# Tuning an antibody Fv against a CheW-like domain

Target, a CheW-like domain-containing protein from Pseudomonadota: MIRLVLLKVDGQTYALHLEAVDRILRMVEVTPLPGAPDVVEGVVNIQGEVVPVVSIRRRLGLTHRAVGVSDSLVVARARTRRLAIIAESVLGVVERPADAVVSTSDIARGIQHIEGVLKTSDGLVLIHDLDRFFSPEEEQSLDLALERG

Starting Fv: VH: EVQLQESGPSLVKPSQTLSLTCSVTGDSIDNDYWSWIRKFPGNKLEYMGYIFLPDLPIYHPSLKSRISITRDTSKNQYYLQLNSVTTEDTATYYCARPPTEYWGQGTSVTVSS VL: DIVLTQSPATLSVTPGDSVSLSCRASQSIYKYLHWYQQKSHESPRLLIKYASTLESGIPSRFSGSGSGTDFTLSINSVETEDFGMYFCQQSYDVLQTFGGGTKLEIK

Computed backbone of the complex, before any changes:
């Protein structure tokens, strides 16, 4: 059994594992982080912790819309660090048997954090495994940028 | 061996707020979703809503203006508040996590002056 | 929201009869339909998960079938303990919903 949080980003629906999502916060101003990987929008301060803000759409090579004032900040855990995702809304949770996930190598080629595809009431959505979001090179670049910031 | 148990008043006056507690044992309420469901006298079930993060419940649209579902992980409890009740809110209220076997025993609430 | 319509509203049978209860969804919910039994003064009891998967401890006389919009709960040779309410429930959408119920009663 898997439990997935459904997010809306730029009119499209994406999925994260429920256990990876920590909380939802109101949008705050994102501070640019020079030297960070392209998928990193910047950083936010969450209760004294500097948390990188990442773009799911940019990770997929898609166009990225400007942040809206009514957007939400989805705080999640990615193995060794917290990160945040800007979402238009959080739709809720669905529970599915593991065999409902359709693995597709063509969509996921070169993008290691895509776990598979799932049918939802909003259509087909990609399941993102945040533990595999960054490459080793991107992890190193992010660490260096956070140290200088 | 997850167990859920409802507690709260059995009688509430019209226009008041109905407040119920669900106590969960055998599992942490963290990292999962937890629901409130009610059964009306005519044997109709209504999925009222659920909470899955500290600050993000999902509610049935007909209740959105007067329902609140919250949780307290330190007590392993989650809560229902239903404002401005009427006699139409008379029902048996369940805490549960469908589509699983985890259901409370239910608590009967009558809204009457 | 996704509306589930159960029929018939009441089904009167004699123990030993075989019966089918219907649940129809207002849109495709694939296999994400579940069946519950509720007897007087008891909490709902999960019988069938994902249209056709029998829950542990549920007698084999119960079975489920269907997908998409049309679903059936079948009881082969009804026993006296089977009388009560039966509900379908969908978990396809982030907002789950229940059907109106079918009452199975003794003829």
């Amino acid at each position: 059994m898997i439990r997935l949080v459904l997010l809306k980003v730029d009119g499209q629906t994406y999925a994260l594992h429920l256990e990876a999502v920590d909380r939802i916060l109101r949008m705050v101003e994102v501070t640019p982080l020079p030297g960070a990987p392209d998928v990193v929008e910047g950083v936010v301060n969450i209760q004294g912790e500097v948390v990188p803000v990442v773009s799911i759409r940019r990770r997929l090579g898609l166009t990225h819309r400007a942040v809206g004032v009514s957007d939400s900040l989805v705080v999640a855990r990615a193995r060794t660090r917290r990160l945040a995702i800007i979402a238009e809304s959080v739709l809720g949770v669905v529970e599915r048997p593991a065999d409902a996930v359709v693995s597709t190598s063509d969509i996921a080629r070169g993008i290691q954090h895509i776990e598979g595809v799932l049918k939802t009431s909003d259509g087909l959505v990609l399941i993102h495994d945040l533990d595999r979001f960054f490459s080793p090179e991107e992890e190193q670049s992010l660490d260096l940028a956070l140290e200088r910031g | 061996e997850v167990q859920l148990q409802e507690s709260g008043p059995s009688l509430v006056k019209p226009s008041q707020t109905l407040s119920l507690t669900c106590s969960v044992t055998g599992d942490s309420i963290d990292n999962d979703y937890w629901s409130w469901i009610r059964k009306f006298p005519g044997n109709k079930l209504e999925y009222m809503g659920y909470i899955f993060l500290p600050d993000l419940p999902i509610y049935h649209p007909s209740l959105k203006s007067r329902i609140s579902i919250t949780r307290d992980t330190s007590k392993n409890q989650y809560y229902l508040q239903l404002n401005s009740v009427t006699t139409e809110d008379t029902a048996t209220y369940y805490c549960a996590r469908p589509p699983t076997e985890y259901w409370g025993q239910g608590t009967s609430v009558t809204v009457s002056s | 929201d996704i509306v589930l319509t159960q029929s018939p509203a009441t089904l009167s049978v004699t123990p030993g009869d075989s019966v089918s209860l219907s649940c129809r969804a207002s849109q495709s919910i694939y296999k994400y339909l579940h069946w519950y039994q509720q007897k007087s003064h008891e909490s709902p009891r999960l019988l069938i998960k994902y249209a056709s998967t029998l829950e542990s401890g549920i007698p084999s006389r119960f079975s489920g079938s269907g997908s998409g919009t049309d679903f059936t709960l079948s009881i082969n040779s009804v026993e006296t303990e089977d009388f009560g309410m039966y509900f379908c429930q969908q978990s396809y959408d982030v907002l789950q919903t229940f059907g109106g119920g079918t009452k199975l009663e003794i003829k």

The site lies mainly on the target's strands, around R3 to L6, D22 to I24 and V90 to R96, plus the loop at T120 and S121. Numbering is sequential within each chain, not an antibody scheme. All structures and binding effects here are computed, and none has been tested experimentally. The baseline is the best design so far.

## Step 1: heavy-chain D32N + Y50F + F52P

D32 forms a salt bridge with target R3, Y50 hydrogen-bonds to the target's V93 backbone, and F52 covers target V5, V90, G92 and V93. Against the baseline, predicted binding is far inferior. The variant has no reliable modeled placement. Removing a charge, a hydroxyl and an aromatic ring together probably costs too much anchoring.

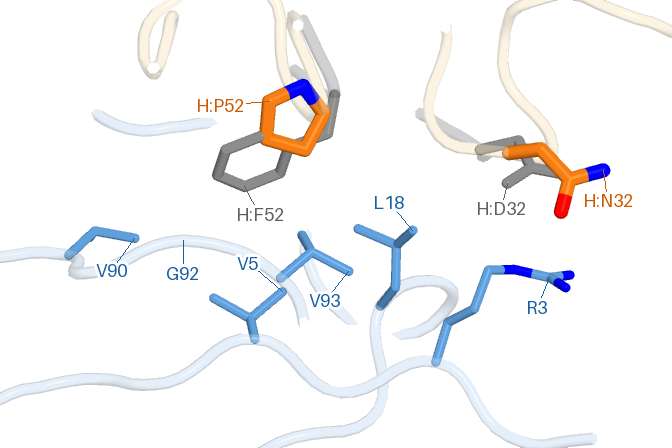
Heavy-chain F52P and D32N laid onto the earlier pose near target R3, V5 and V93, with old side chains gray, new ones orange and target residues blue. These views use one predicted model apiece and draw its polar contacts as dashes; only those that persist from model to model count as bonds in the text.

## Step 2: heavy-chain P99S, light-chain S91I + Y92E

P99 grazes target E95. The backbones of S91 and Y92 hydrogen-bond to target R96, and Y92 also engages target T120 and S121. The prediction is an improvement, so this becomes the baseline.

S99 now hydrogen-bonds to E95. Both backbone bonds survive, while E92 adds a salt bridge to R96 and bonds to S121. These polar pairings plausibly outweigh E92's proximity to target D122 and the loss of heavy-chain D55's salt bridge to target R23.

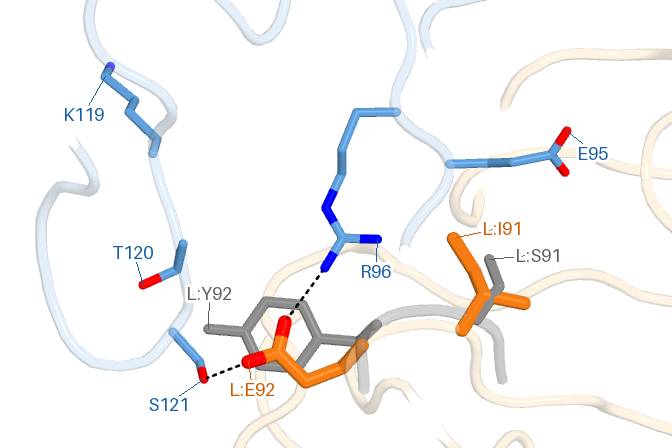
Light-chain Y92E and S91I near target R96, T120 and S121.

## Step 3: heavy-chain Y33R + L53F + S99Y

Y33 and S99 hydrogen-bond to target E95, while L53 rests against target V21, R23 and I24. Predicted binding drops sharply, and the baseline stays.

R33 bonds to the target's V93 backbone instead, F53 reaches target L18, and Y99 lies against target V94 and E95. Heavy-chain Y50 and I58 lose packing, suggesting that the larger side chains disturb the fit.

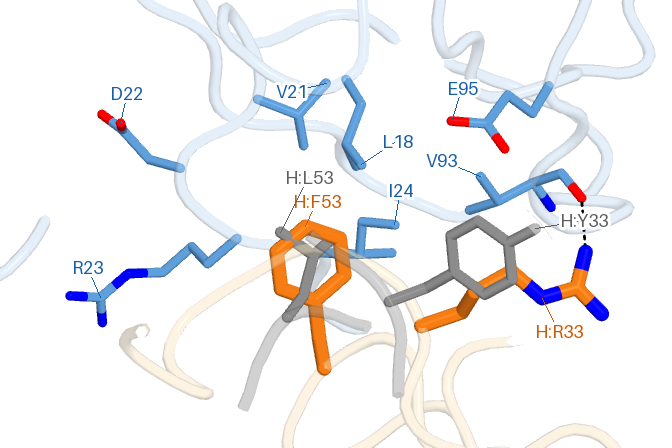
Heavy-chain L53F and Y33R near target L18, I24, V93 and E95.

## Step 4: heavy-chain Y50F, light-chain Y30A

Y50 packs against target V93 and bonds to its backbone, whereas Y30 only brushes target K119. With both substitutions, the complex is expected to be much less stable, and they are dropped.

F50 hardly reaches V93, A30 has no lasting contact, and heavy-chain F52 loses target V5 and G92. The missing Y50 hydroxyl is the likelier cause, since it may hold the neighboring residues against the strand.

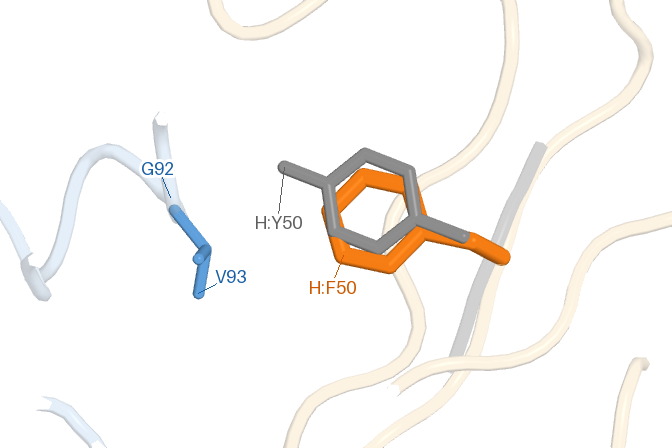
Heavy-chain Y50F beside target G92 and V93.

## Step 5: heavy-chain L56F, light-chain Y32N

L56 touches target V90, while Y32 lies against target R96 and bonds to the target's K119 backbone. This variant's computed binding is superior, making it the new baseline.

F56 spans target I24 and V90, and N32 keeps the R96 contact. Heavy-chain F52 also gains I24, while light-chain Q27 and Y30 bond to target S121 and the T120 backbone, respectively. Fuller hydrophobic coverage and a better-seated light chain could both contribute.

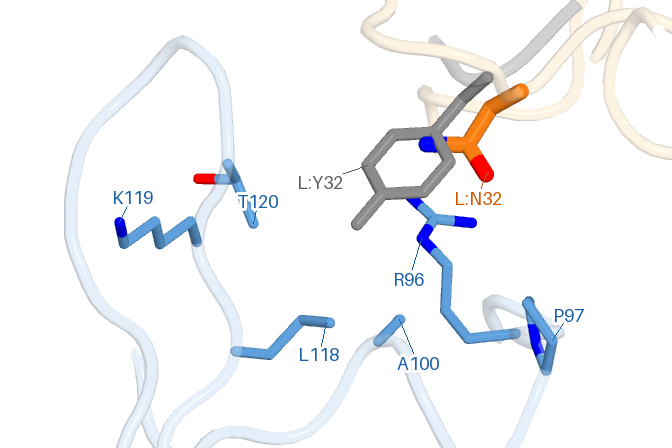
Light-chain Y32N near target R96, K119 and T120.

## Step 6: heavy-chain Y33F + F52W + L53N

Y33 touches target R3 and V93 and bonds to target E95. F52 covers target V5, L18, I24, G92 and V93, and L53 meets target V21, R23 and I24. The prediction is a regression, so the baseline holds.

F33 cannot make the hydrogen bond, W52 trades G92 for V21, and N53 only skims the surface. A larger ring beside a polar amide may suit this hydrophobic patch poorly.

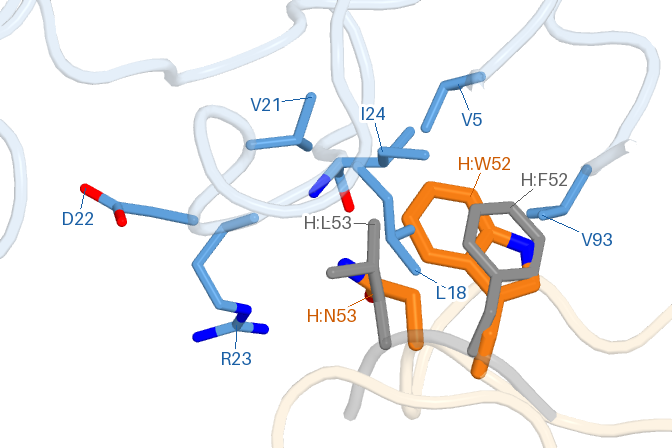
Heavy-chain F52W and L53N near target V5, L18, V21 and I24.

## Step 7: heavy-chain P54A, light-chain Y50F + D93G

P54 and D93 graze target D22 and V94, respectively. Light-chain Y50 contacts target M1, R96 and P97 and bonds to the target's E95 backbone. Modeled binding stays about level, and nothing is carried forward.

F50 loses the bond but keeps the packing, so this hydroxyl looks dispensable. A54 and G93 contribute little contact.

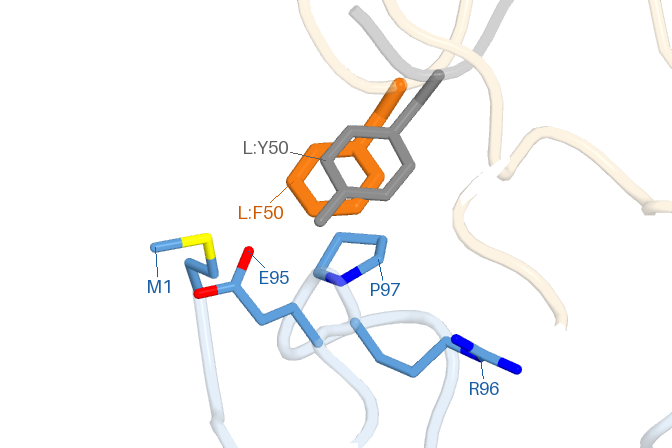
Light-chain Y50F near target M1, E95, R96 and P97.

## Step 8: heavy-chain F56I + S99D, light-chain E92D

F56 covers target I24 and V90, S99 bonds to target E95, and E92 engages target R96 and S121. The resulting complex is predicted to be much less stable, so the baseline stands.

D92 preserves the glutamate's contacts here. However, I56 loses V90 and D99 puts a negative charge beside E95, making lost packing and repulsion the likely problems.

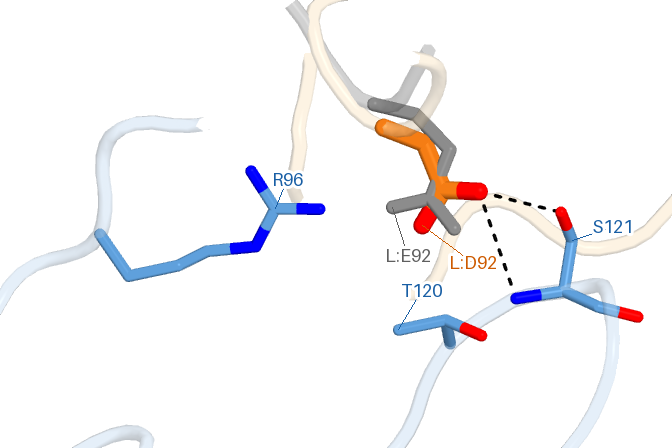
Light-chain E92D near target R96, T120 and S121.

## Step 9: heavy-chain L53A + P54K + P98G

L53 contacts target V21, R23 and I24, P54 brushes target D22, and P98 has no consistent contact. Predicted binding is superior, and all three substitutions enter the baseline.

A53 keeps R23 and I24, K54 lies along R23, and G98 just reaches target E95. Replacing the prolines may let the loops settle, but these small contact changes do not clearly explain the gain.

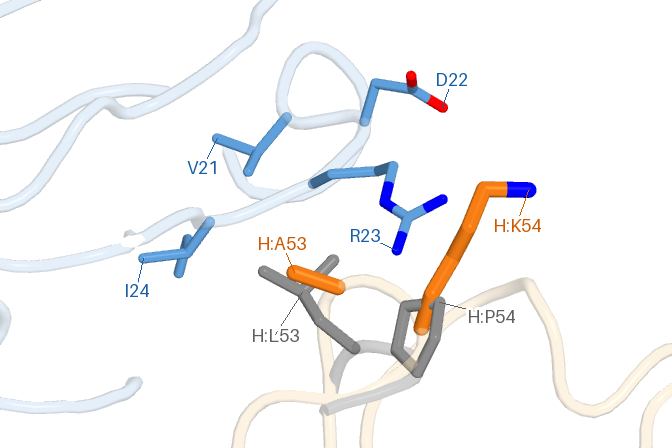
Heavy-chain L53A and P54K near target D22, R23 and I24.

## Step 10: heavy-chain Y50K + I58L, light-chain E92D

Y50 holds target V93, I58 rests on target G92, and E92 engages target R96 and S121. The computed result is a regression, and the set is discarded.

K50 retains the V93 backbone bond and packing, but L58 makes only glancing contact. D92 keeps R96 while losing S121, and light-chain Q27 loses S121 too. Since aspartate reaches S121 in step 8, its shorter side chain may be marginal here.

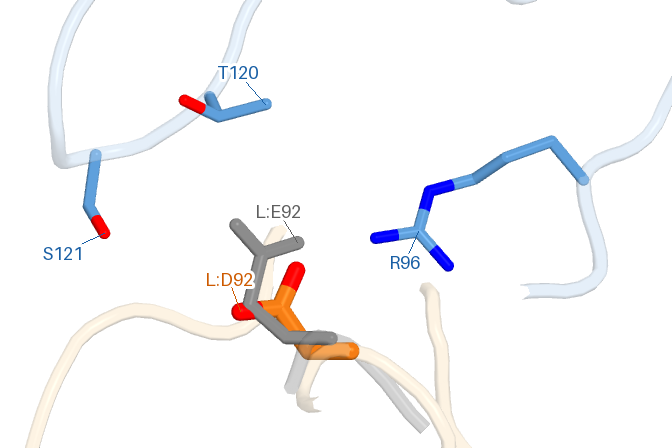
Light-chain E92D beside target R96, T120 and S121.

## Step 11: light-chain Y30A + N32S + D93I

Y30 touches target T120 and bonds to its backbone, N32 meets target R96, and D93 skims target V94. Predicted binding holds roughly level, leaving the baseline unchanged.

A30 loses contact, S32 and I93 only graze the target, and light-chain Q27 releases target S121. These contacts appear secondary, which supports suspecting heavy-chain Y50F in step 4.

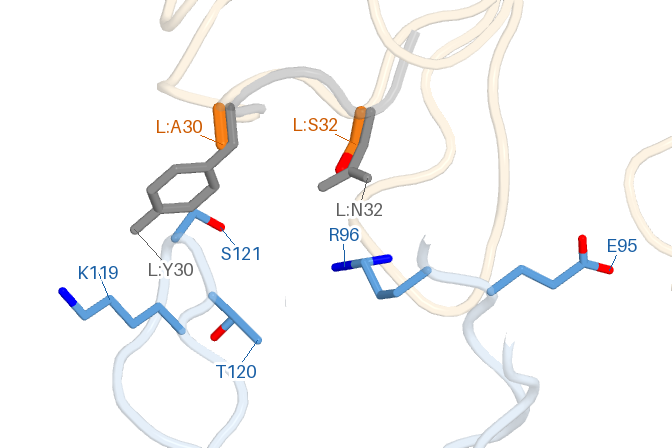
Light-chain Y30A and N32S near target R96, K119 and T120.

## Step 12: heavy-chain Y33F + I58V + G98P

Y33 contacts target V93 and bonds to target E95, I58 touches target G92, and G98 brushes E95. The complex is expected to be about as stable as before, and the baseline is kept.

F33 preserves the packing without the bond, while V58 and P98 make slight contact. The Y33 hydroxyl therefore seems optional, shifting suspicion in step 6 toward F52W or L53N.

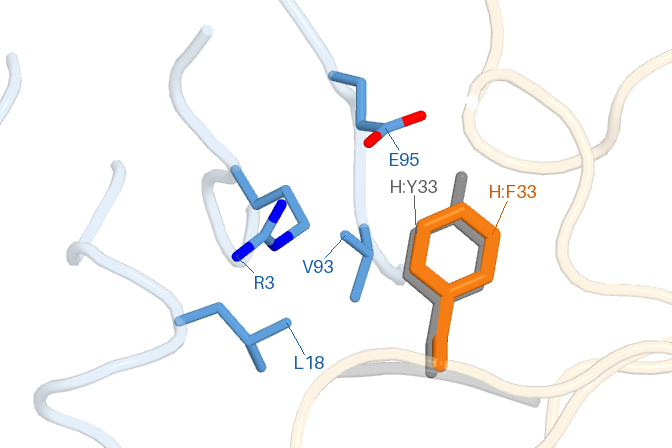
Heavy-chain Y33F near target V93 and E95.

## Step 13: heavy-chain F56V, light-chain I91Y + E92Y

F56 spans target I24 and V90. I91 and E92 make backbone bonds to target R96, and E92 adds its salt bridge and bonds to target S121. Modeled binding is far inferior, so the baseline remains.

Y91 gains target M1 and E95, but V56 loses V90 and Y92 cannot form the salt bridge. The added aromatic contact apparently fails to compensate.

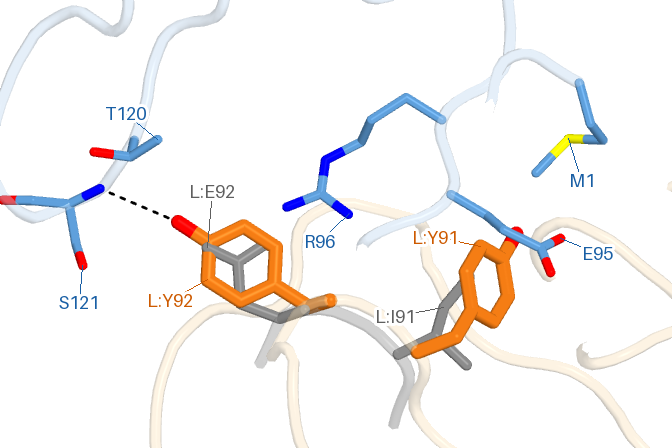
Light-chain E92Y and I91Y near target M1, E95, R96 and S121.

## Step 14: heavy-chain K54G, light-chain D93G + Q96S

K54 lies along target R23, D93 grazes target V94, and Q96 has no persistent contact. The prediction is essentially no change, and the substitutions are not adopted.

G54 only brushes target D22, while G93 and S96 remain peripheral. Heavy-chain D55 loses its R23 salt bridge, but heavy-chain A53 gains a backbone bond to target I24, possibly an even trade.

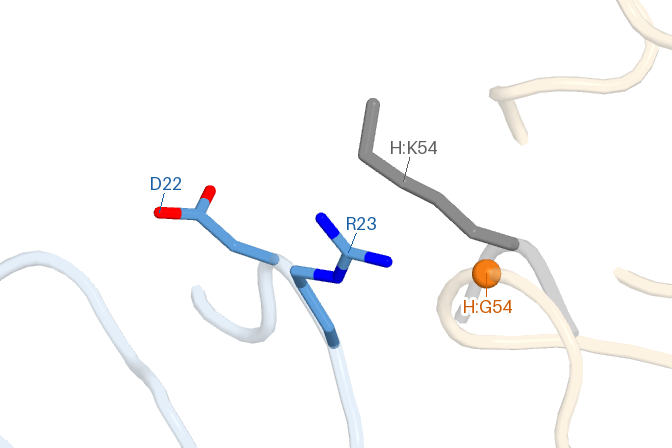
Heavy-chain K54G near target D22 and R23.

## Step 15: heavy-chain Y50S + D55Y, light-chain Y50V

Heavy-chain Y50 holds target V93, D55 pairs with target R23, and light-chain Y50 covers target R96 and P97. Predicted binding drops, and the baseline stays.

S50 and Y55 have no stable contacts, while V50 exchanges R96 for target M1. Serine is probably too short to deliver its hydroxyl to V93, though the other losses may contribute.

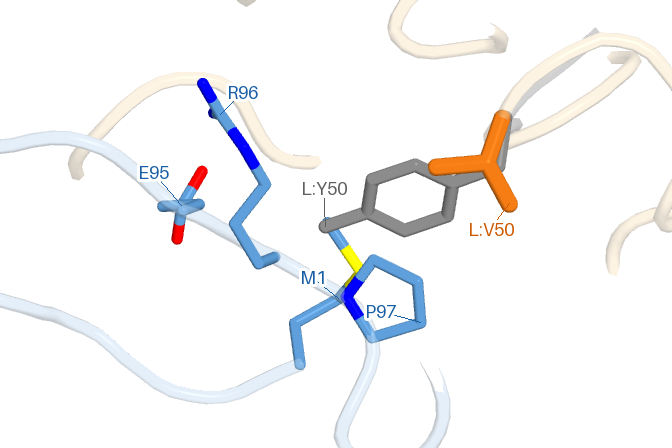
Light-chain Y50V near target M1, R96 and P97.

## Step 16: heavy-chain D55S, light-chain Q27N + E92G

D55 pairs with target R23, Q27 bonds to target S121, and E92 engages both S121 and target R96. The modeled complex is much less stable, so this set is dropped.

S55 and N27 lose contact, and G92 keeps only its backbone bond to R96. The D55 and Q27 contacts disappear without a net penalty in steps 14 and 11, so E92G is the leading suspect.

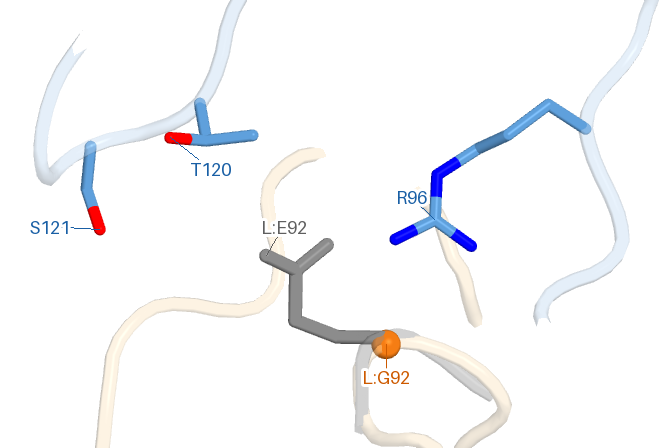
Light-chain E92G near target R96, T120 and S121.

## The best design and what the target wants

The step 9 design is best overall, with a confidently modeled interface and far better predicted binding than the start. It carries heavy-chain L53A + P54K + L56F + P98G + P99S and light-chain Y32N + S91I + Y92E.

Final Fv: VH: EVQLQESGPSLVKPSQTLSLTCSVTGDSIDNDYWSWIRKFPGNKLEYMGYIFAKDFPIYHPSLKSRISITRDTSKNQYYLQLNSVTTEDTATYYCARGSTEYWGQGTSVTVSS VL: DIVLTQSPATLSVTPGDSVSLSCRASQSIYKNLHWYQQKSHESPRLLIKYASTLESGIPSRFSGSGSGTDFTLSINSVETEDFGMYFCQQIEDVLQTFGGGTKLEIK

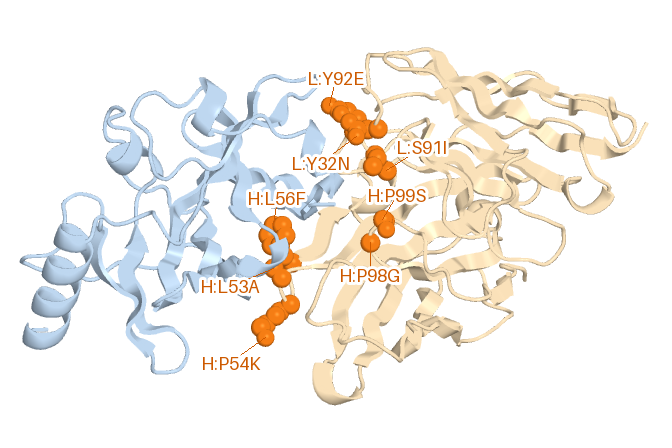
The final complex, with the target pale blue, the binder pale orange and side chains that differ from the start as orange spheres.

Because substitutions come in groups, individual preferences are inferences. The predictions favor phenylalanines at heavy-chain 52 and 56 over the target's hydrophobic patch of V5, L18, I24, V90 and V93. They also favor tyrosine at heavy-chain 50, which packs against target V93 and reaches its backbone. In the light chain, the preference is for glutamate at 92, linking target R96 and S121, with the backbones at 91 and 92 also holding R96.

Around target E95, the models favor an uncharged aromatic ring at heavy-chain 33 and a small polar residue at heavy-chain 99. Heavy-chain 54 and light-chain 30 and 93 look tolerant. The predictions argue against acid or bulk at heavy-chain 99, isoleucine or valine at heavy-chain 56, and replacing heavy-chain Y50 or light-chain E92, even conservatively.